The target was a bacterial histidine kinase.

Target sequence: MNILLVDDEKKFASMLAKRLKLRGIKVDYFFDANTAIQRVENCKNYDVAVLDVKMPGMGGIELRRKLSSIDPRMKFIFLTGHGSKNDYKTGISEASYYLPKPLKINDLIETLYVVAPQNEENKNNF

Starting antibody Fv, numbered sequentially along each chain: VH: EVQLLESGGGLVQPGGSLRLSCAASGFTISSFNMGWVRQAPGKGLEWVSSISFLLGRAYYADSVKGRFTISRDNSKNTLYLQMNSLRAEDTAVYYCAKYLTGYTPSNDEYWGQGTLVTVSS VL: DIQMTQSPSSLSASVGDRVTITCRASQYVYEDLNWYQQKPGKAPKLLIYSATSLQSGVPSRFSGSGSGTDFTLTISSLQPEDFATYYCQQDESPRSTFGQGTKVEIK

The predicted pose of the binder on its target:
């Protein structure tokens, strides 16, 4: 599966991308919403976007709306600040999930395999 | 108020079986990583088993793999540890834990009081 | 499995002392390192998660530092209620192992 990661915390984003790559997950990462939009507009396909909710300029919720308008099949996972109850939204039917920071990578990986377009290979890569 | 209440401990002979229960209240167990940690008398903490929040995937310490089974019953909001082929080295206080990770932003970690398992002839 | 090694195994200190406990992982665990306090006859209590984050309700005299393989728990001014055994735990792996513990005794 191909992952788009957008988080303005550069060290966090690059480290998370490296950890996912070690697990055999293809990931491109960006530090702001506009560069991520440009990448998707240039026809790069992603199965799941992992978006930080709070970013300078365009936050993750608005970014999701723009990416969905370009590729309606893309699924989304949001990363939220610690202790924020108002940012949480659940529902598999919405194809969106929220995970708190500090992020546990195993929770993200399980969520990726639930959210991504399903095939038996994705489930077997656990 | 979050509570974890372990039960099912007791005295059992080597080779015997026991099922521990952990009744949870104040939260939904399927929304959190849950697990069992044990402590032998006078010893440190040993992770035993965990169950993942979303897929319910089970993980086991090598010392118990193949003998213990973690499970959950979401309708009863209860975590279980089925312990088979018990050995003297399994003698410990067994704690049930709700870990920080899961779906909720209010992500406090909680532990039960523990239940004693004694494996002795 | 990832082996966690704590140092020292025990220590004695006076009220008001700065206490430092170290934890070393046999493999790189990033920031996935937790610290627990356990008093005799009680369940463990989470103090620090993700190496540096203070759990809700834990006094600010407790702090965690480090990343990768070397981690430190610091008590800036030891109080009588801090008599306990302290454990580190990695959770980078689903097989989340504990250190052997450090017993802190008050002189």
């Amino acid at each position: 599966m191909n992952i788009l990661l957008v988080d303005d915390e550069k060290k966090f984003a690059s480290m998370l991308a490296k950890r996912l790559k070690l697990r055999g997950i293809k990931v491109d990462y960006f530090f702001d919403a506009n560069t991520a939009i440009q990448r998707v507009e240039n026809c790069k396909n992603y199965d799941v976007a992992v978006l930080d909710v709070k970013m300078p300029g365009m936050g993750g919720i608005e970014l999701r709306r723009k990416l969905s308008s370009i590729d309606p099949r893309m699924k989304f996972i949001f990363l939220t600040g610690h202790g924020s109850k108002n940012d949480y939204k659940t529902g598999i039917s919405e194809a969106s999930y929220y995970l708190p920071k500090p992020l546990k990578i195993n929770d993200l990986i399980e969520t990726l395999y639930v959210v991504a377009p399903q095939n038996e290979e994705n489930k077997n890569n656990f | 108020e979050v509570q974890l209440l372990e039960s099912g401990g007791g005295l059992v002979q080597p080779g015997g079986s026991l099922r521990l229960s952990c009744a949870a209240s104040g939260f939904t167990i399927s929304s959190f990583n849950m697990g069992w940690v044990r402590q032998a008398p006078g010893k440190g903490l040993e992770w035993v088993s965990s169950i993942s929040f979303l897929l319910g995937r089970a993980y086991y310490a090598d010392s118990v793999k193949g003998r213990f089974t973690i499970s959950r019953d979401n309708s009863k909001n209860t975590l279980y540890l089925q312990m088979n082929s018990l050995r003297a080295e399994d003698t410990a206080v067994y704690y049930c834990a709700k870990y920080l990770t899961g779906y909720t932003p209010s992500n406090d970690e909680y532990w039960g009081q523990g239940t004693l398992v004694t494996v002795s002839s | 499995d990832i082996q966690m090694t704590q140092s020292p195994s025990s220590l004695s200190a006076s009220v008001g002392d700065r206490v430092t406990i170290t934890c070393r992982a046999s493999q790189y665990v990033y920031e996935d390192l937790n610290w627990y306090q356990q008093k005799p006859g009680k369940a463990p209590k989470l103090l620090i998660y993700s190496a540096t984050s203070l759990q809700s309700g834990v006094p600010s005299r407790f702090s965690g530092s480090g990343s990768g393989t070397d981690f430190t728990l610091t008590i800036s001014s030891l109080q009588p209620e801090d008599f306990a055994t302290y454990y580190c735990q990695q959770d980078e792996s689903p097989r989340s192992t504990f250190g052997q513990g450090t017993k802190v005794e008050i002189k």

All structures and effects on binding described here were predicted by computer rather than measured.

In the first design, VL D32→N probably left the binder holding the target less tightly. The aspartate, in CDR-L1, had formed salt bridges with target R19 and K104. Asparagine has nearly the same shape but no charge, and the variant could not be placed reliably on the target. This suggested that the negative charge mattered, and the aspartate stayed.

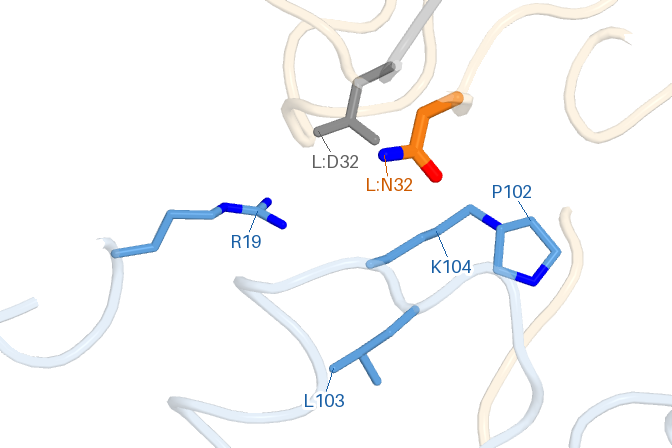
VL D32→N near target R19 and K104, with the old side chain in gray, the new one in orange and target residues in blue. Dashes in these pictures mark polar contacts in a single prediction; the description keeps to bonds found in a majority of the models.

With VL P94→F, the binder was expected to bind less tightly than the starting design. This CDR-L3 proline had rested against target N106. Phenylalanine is larger and frees a backbone that proline restrains, but with no dependable model of the complex, the cause of the loss remained open. The mutation was dropped.

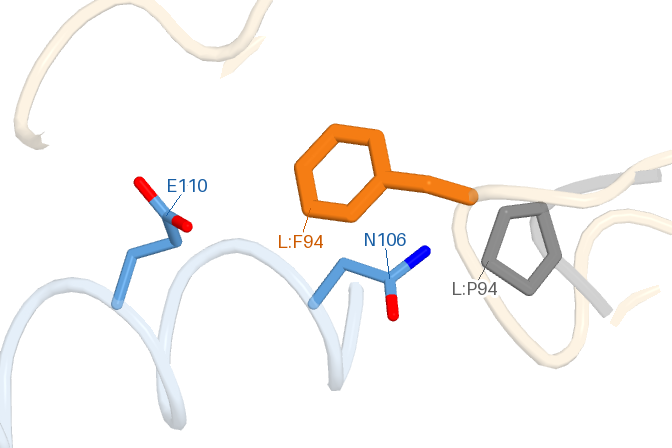
VL P94→F beside target N106 and E110.

The predicted effect of VH L54→M with VL Y30→I/Y49→H/S50→N was detrimental. VH L54, in CDR-H2, had lain against target Y97, E110, T111 and V114, and VL Y30 against target M15 and R19. Framework residue VL Y49 had hydrogen-bonded to target H82 and VL S50 to target K104, and both had touched target P102. Several patches thus changed at once, and no clear binding mode emerged. No single mutation could be blamed, and none was kept.

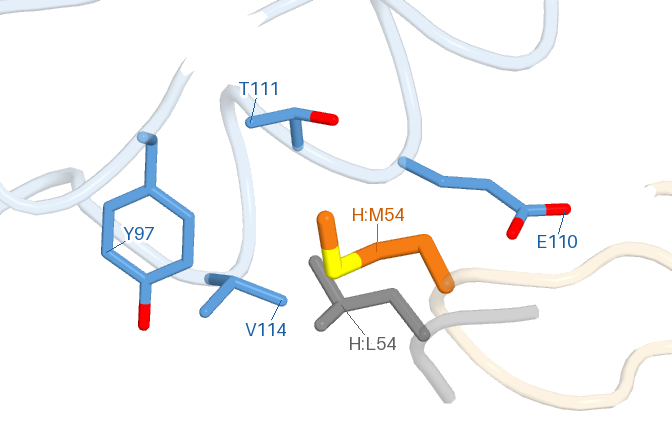
VH L54→M among target Y97, E110, T111 and V114.

Bearing VL Y30→F alone, the binder was predicted to bind more strongly. The new CDR-L1 ring packed against target M15 and R19 just as the old one had, although VL E92 lost a backbone hydrogen bond to target N106. The tyrosine hydroxyl had made no hydrogen bond to the target, so a purely nonpolar ring may have better suited the methionine and the aliphatic stem of the arginine. This became the best design so far.

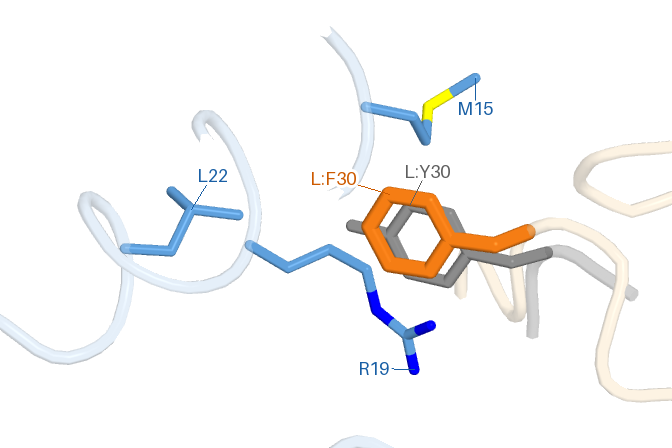
VL Y30→F beside target M15, R19 and L22.

Added to it, VH T104→V probably tightened binding. In CDR-H3, the threonine had only grazed target P100, and the valine only grazed target Y88. Exchanging a hydroxyl for a methyl preserves the branched shape while making it less polar, but contacts this faint did not explain the gain. The valine was carried forward.

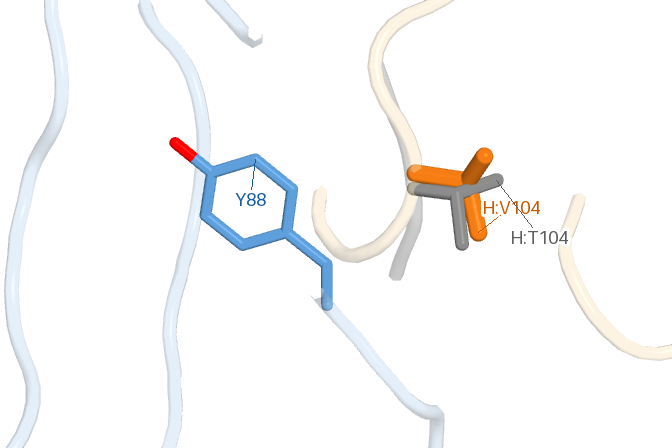
VH T104→V near target Y88.

With VH N33→Q/F53→I/P105→A and VL S50→G, binding was expected to be weaker than in the best design so far. Lengthening VH N33 in CDR-H1 cost its hydrogen bond to target D107. VH I53 made a backbone hydrogen bond to target E110 where the phenylalanine had packed on target D107. VH A105 kept the proline's contact with target Y88 but not G83, and VL G50 gave up light contacts with target P102 and K104.

The binder also shifted, gaining some contacts elsewhere, while VL D32 lost its salt bridge to target K104 and VL D91 its packing there. Loosening the hold on target D107 and K104 may have outweighed the gains. The set was discarded.

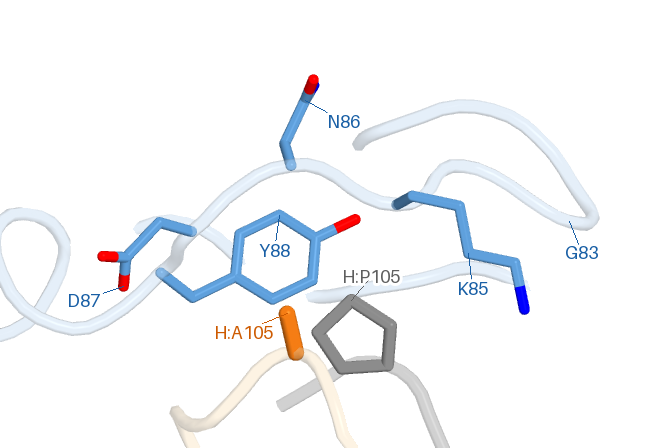
VH P105→A near target G83, N86 and Y88.

The computed effect of VH F53→V on its own was favorable. The CDR-H2 ring had pressed on target D107, whereas the smaller valine merely brushed target E110. Elsewhere, VH Y103 gained a hydrogen bond to the backbone of target D107, VH T101 reached target P102, and VH L55 packed against target F126. Removing bulk beside the aspartate may have let the neighboring residues settle more closely. This became the best design so far.

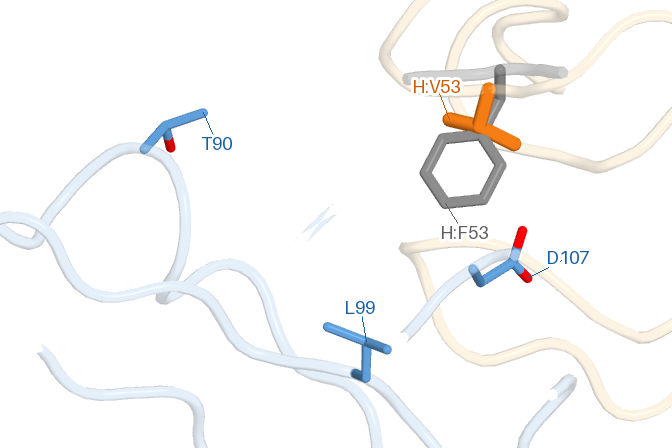
VH F53→V with target T90, L99 and D107.

Bearing VH G102→S and VL S53→Y, the binder was predicted to bind with about unchanged strength. The CDR-H3 glycine had scarcely met target P100 and D107, while the serine packed on target L99 and hydrogen-bonded to target D107 through both backbone and side chain. In CDR-L2, the tyrosine reached target H82 and P102 from a position that had lacked any lasting contact. However, the binder moved, VH T101 left target P102 and K104, and VH L55 left target F126. Gains and losses apparently balanced, and the pair was not adopted.

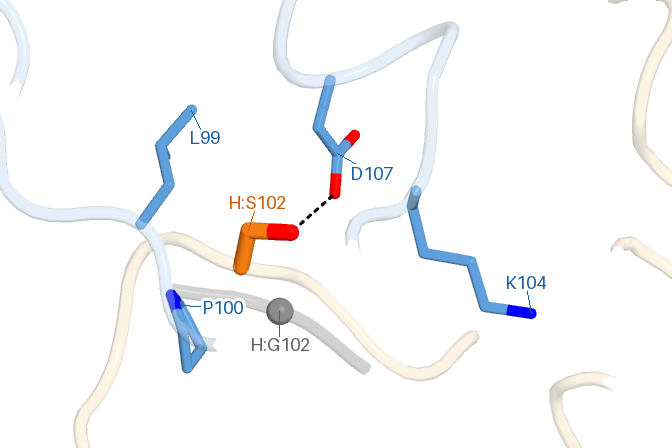
VH G102→S with target L99, P100, K104 and D107.

VH V53→N/L55→N/Y103→F/P105→Q probably left the binder binding far less tightly. VH Y103 had packed on target L99 and D107 and hydrogen-bonded to target T111 and the backbone of D107, and phenylalanine lacks the hydroxyl for such bonds. The other mutations put polar amides where VH L55 had met target E110 and F126, VH P105 had met target P100, and VH V53 had brushed target E110. The complex could not be modelled with confidence, so the damage could not be apportioned. All were rejected.

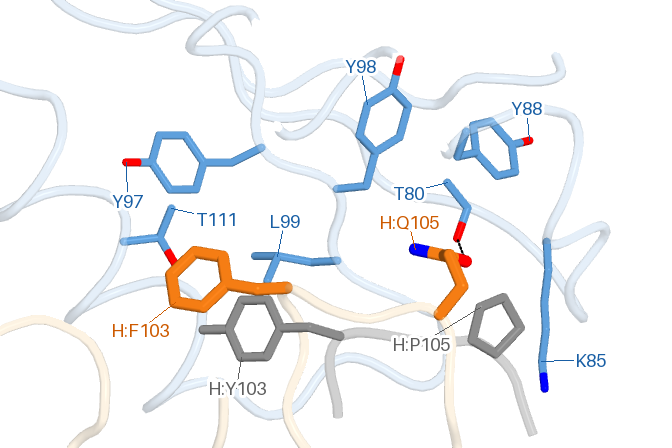
VH Y103→F/P105→Q with target Y88, Y97, L99 and T111.

With VH G102→S alone, the binder was expected to bind less tightly than the best design so far. The serine again hydrogen-bonded to target D107, and it packed on target L99 and P100. New VL contacts appeared too, but VH T101 lost target P102 and K104, and VH P105 lost target P100. The added bonds may have come at the expense of the rest of CDR-H3, so the glycine stayed. Comparison with the earlier neutral pair suggested that VL S53→Y had offset this cost.

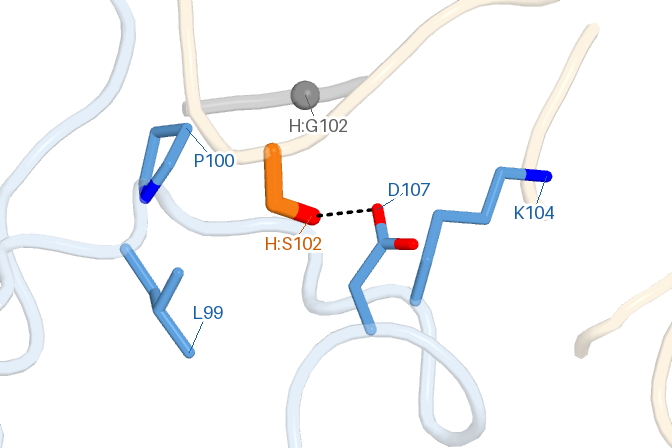
VH G102→S on its own, among target L99, P100, K104 and D107.

The modelled effect of VH S52→T/G102→S with VL S93→F/P94→Y was favorable. VH T52 kept the serine's hydrogen bond to target E110 and added packing against it. VH S102 bonded to target D107, with the same CDR-H3 losses as before. In CDR-L3, VL F93 lay against target R23, where serine had made no stable contact, and VL Y94 took over the contact with target N106.

The binder shifted, bringing VL Y28 onto target M15 and VL F30 onto target K18 and L22. Broader coverage of this helix plausibly helped, though no one mutation could take the credit. VH G102→S and an aromatic ring at VL 94 had each been unfavorable alone, so their context evidently mattered. The whole set entered the best design so far.

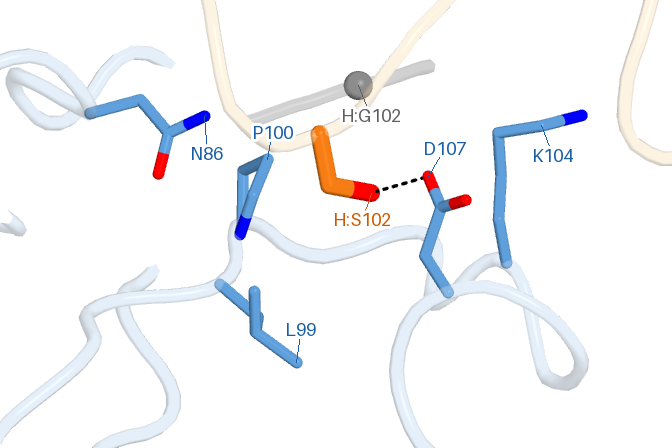
VH G102→S in the combined design, near target L99, P100, K104 and D107.

Bearing VH T52→S and VL F30→R, the binder was predicted to bind far less strongly, and its position on the target became uncertain. The first mutation removed the threonine's methyl beside target E110. The second replaced a ring lying across target M15, K18, R19 and L22 with a positive charge. Since serine at VH 52 had served in earlier designs, repulsion from target K18 and R19 and lost packing seemed the likelier causes, though neither mutation was isolated. Both were dropped.

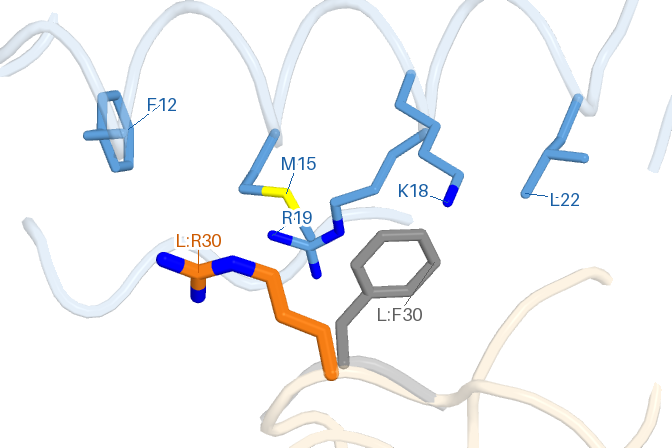
VL F30→R, overlaid on the earlier design's pose, with target M15, K18, R19 and L22.

VH F32→Y/S102→G/Y103→F with VL F93→S probably weakened binding greatly. VH F32 had no persistent target contact, but the other mutations removed the VH S102 hydroxyl at target D107, the VH Y103 hydroxyl near target D107 and T111, and the VL F93 ring on target R23. No trustworthy complex was obtained, and the set was discarded. Both designs containing VH Y103→F had fared much worse, which hinted at an important hydroxyl without proving it.

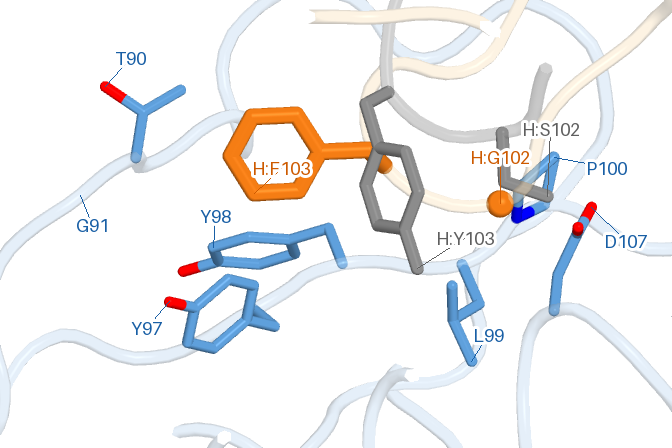
VH S102→G/Y103→F with target Y97, L99, P100 and D107.

With VL Y28→D/S53→Y, the binder was expected to bind more tightly than the best design so far. In CDR-L1, VL D28 traded packing on target M15 for a salt bridge with target K18, complementing that basic helix. VL Y53 covered target H82 and P102, where the serine had only skimmed the proline. VH S102 lost its packing on target P100, and VL D91 a backbone hydrogen bond to target N106, but the new contacts apparently outweighed these losses. Both mutations were kept.

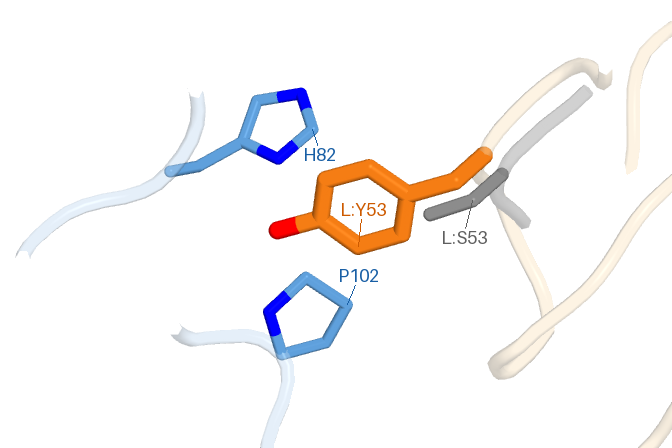
VL S53→Y beside target H82 and P102.

This design was the best overall, with a confidently modelled interface and far stronger predicted binding than the start. It carried VH S52→T/F53→V/G102→S/T104→V and VL Y28→D/Y30→F/S53→Y/S93→F/P94→Y.

Final sequences: VH: EVQLLESGGGLVQPGGSLRLSCAASGFTISSFNMGWVRQAPGKGLEWVSSITVLLGRAYYADSVKGRFTISRDNSKNTLYLQMNSLRAEDTAVYYCAKYLTSYVPSNDEYWGQGTLVTVSS VL: DIQMTQSPSSLSASVGDRVTITCRASQDVFEDLNWYQQKPGKAPKLLIYSATYLQSGVPSRFSGSGSGTDFTLTISSLQPEDFATYYCQQDEFYRSTFGQGTKVEIK

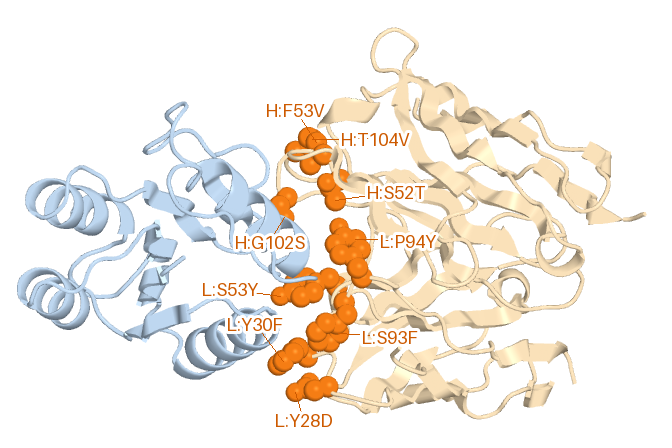
The final complex, with the target in pale blue, the binder in pale orange and side chains that differ from the start as orange spheres.

Taken together, the predictions favored acidic and aromatic VL residues against the target's basic side. VL D28 paired with target K18, VL D32 and D91 with target K104, and VL E92 with target R19 and R23. Rings covered the surface around them: VL F30 on target M15 and L22, VL F93 on target R23, and VL Y49 and Y53 on target P102.

On the acidic helix, the favored design offered hydrogen-bond donors, with VH N33, S102 and Y103 at target D107 and VH T52 at target E110. Beside them, VH L54 and L55 supplied nonpolar packing on target V114, and valine was preferred to phenylalanine at VH 53 and to threonine at VH 104.

The predictions argued against neutralizing VL D32 and against introducing VH G102→S or VL P94→F in isolation. On the less direct evidence of combined mutations, they also disfavored a positive charge at VL 30 and loss of the VH Y103 hydroxyl.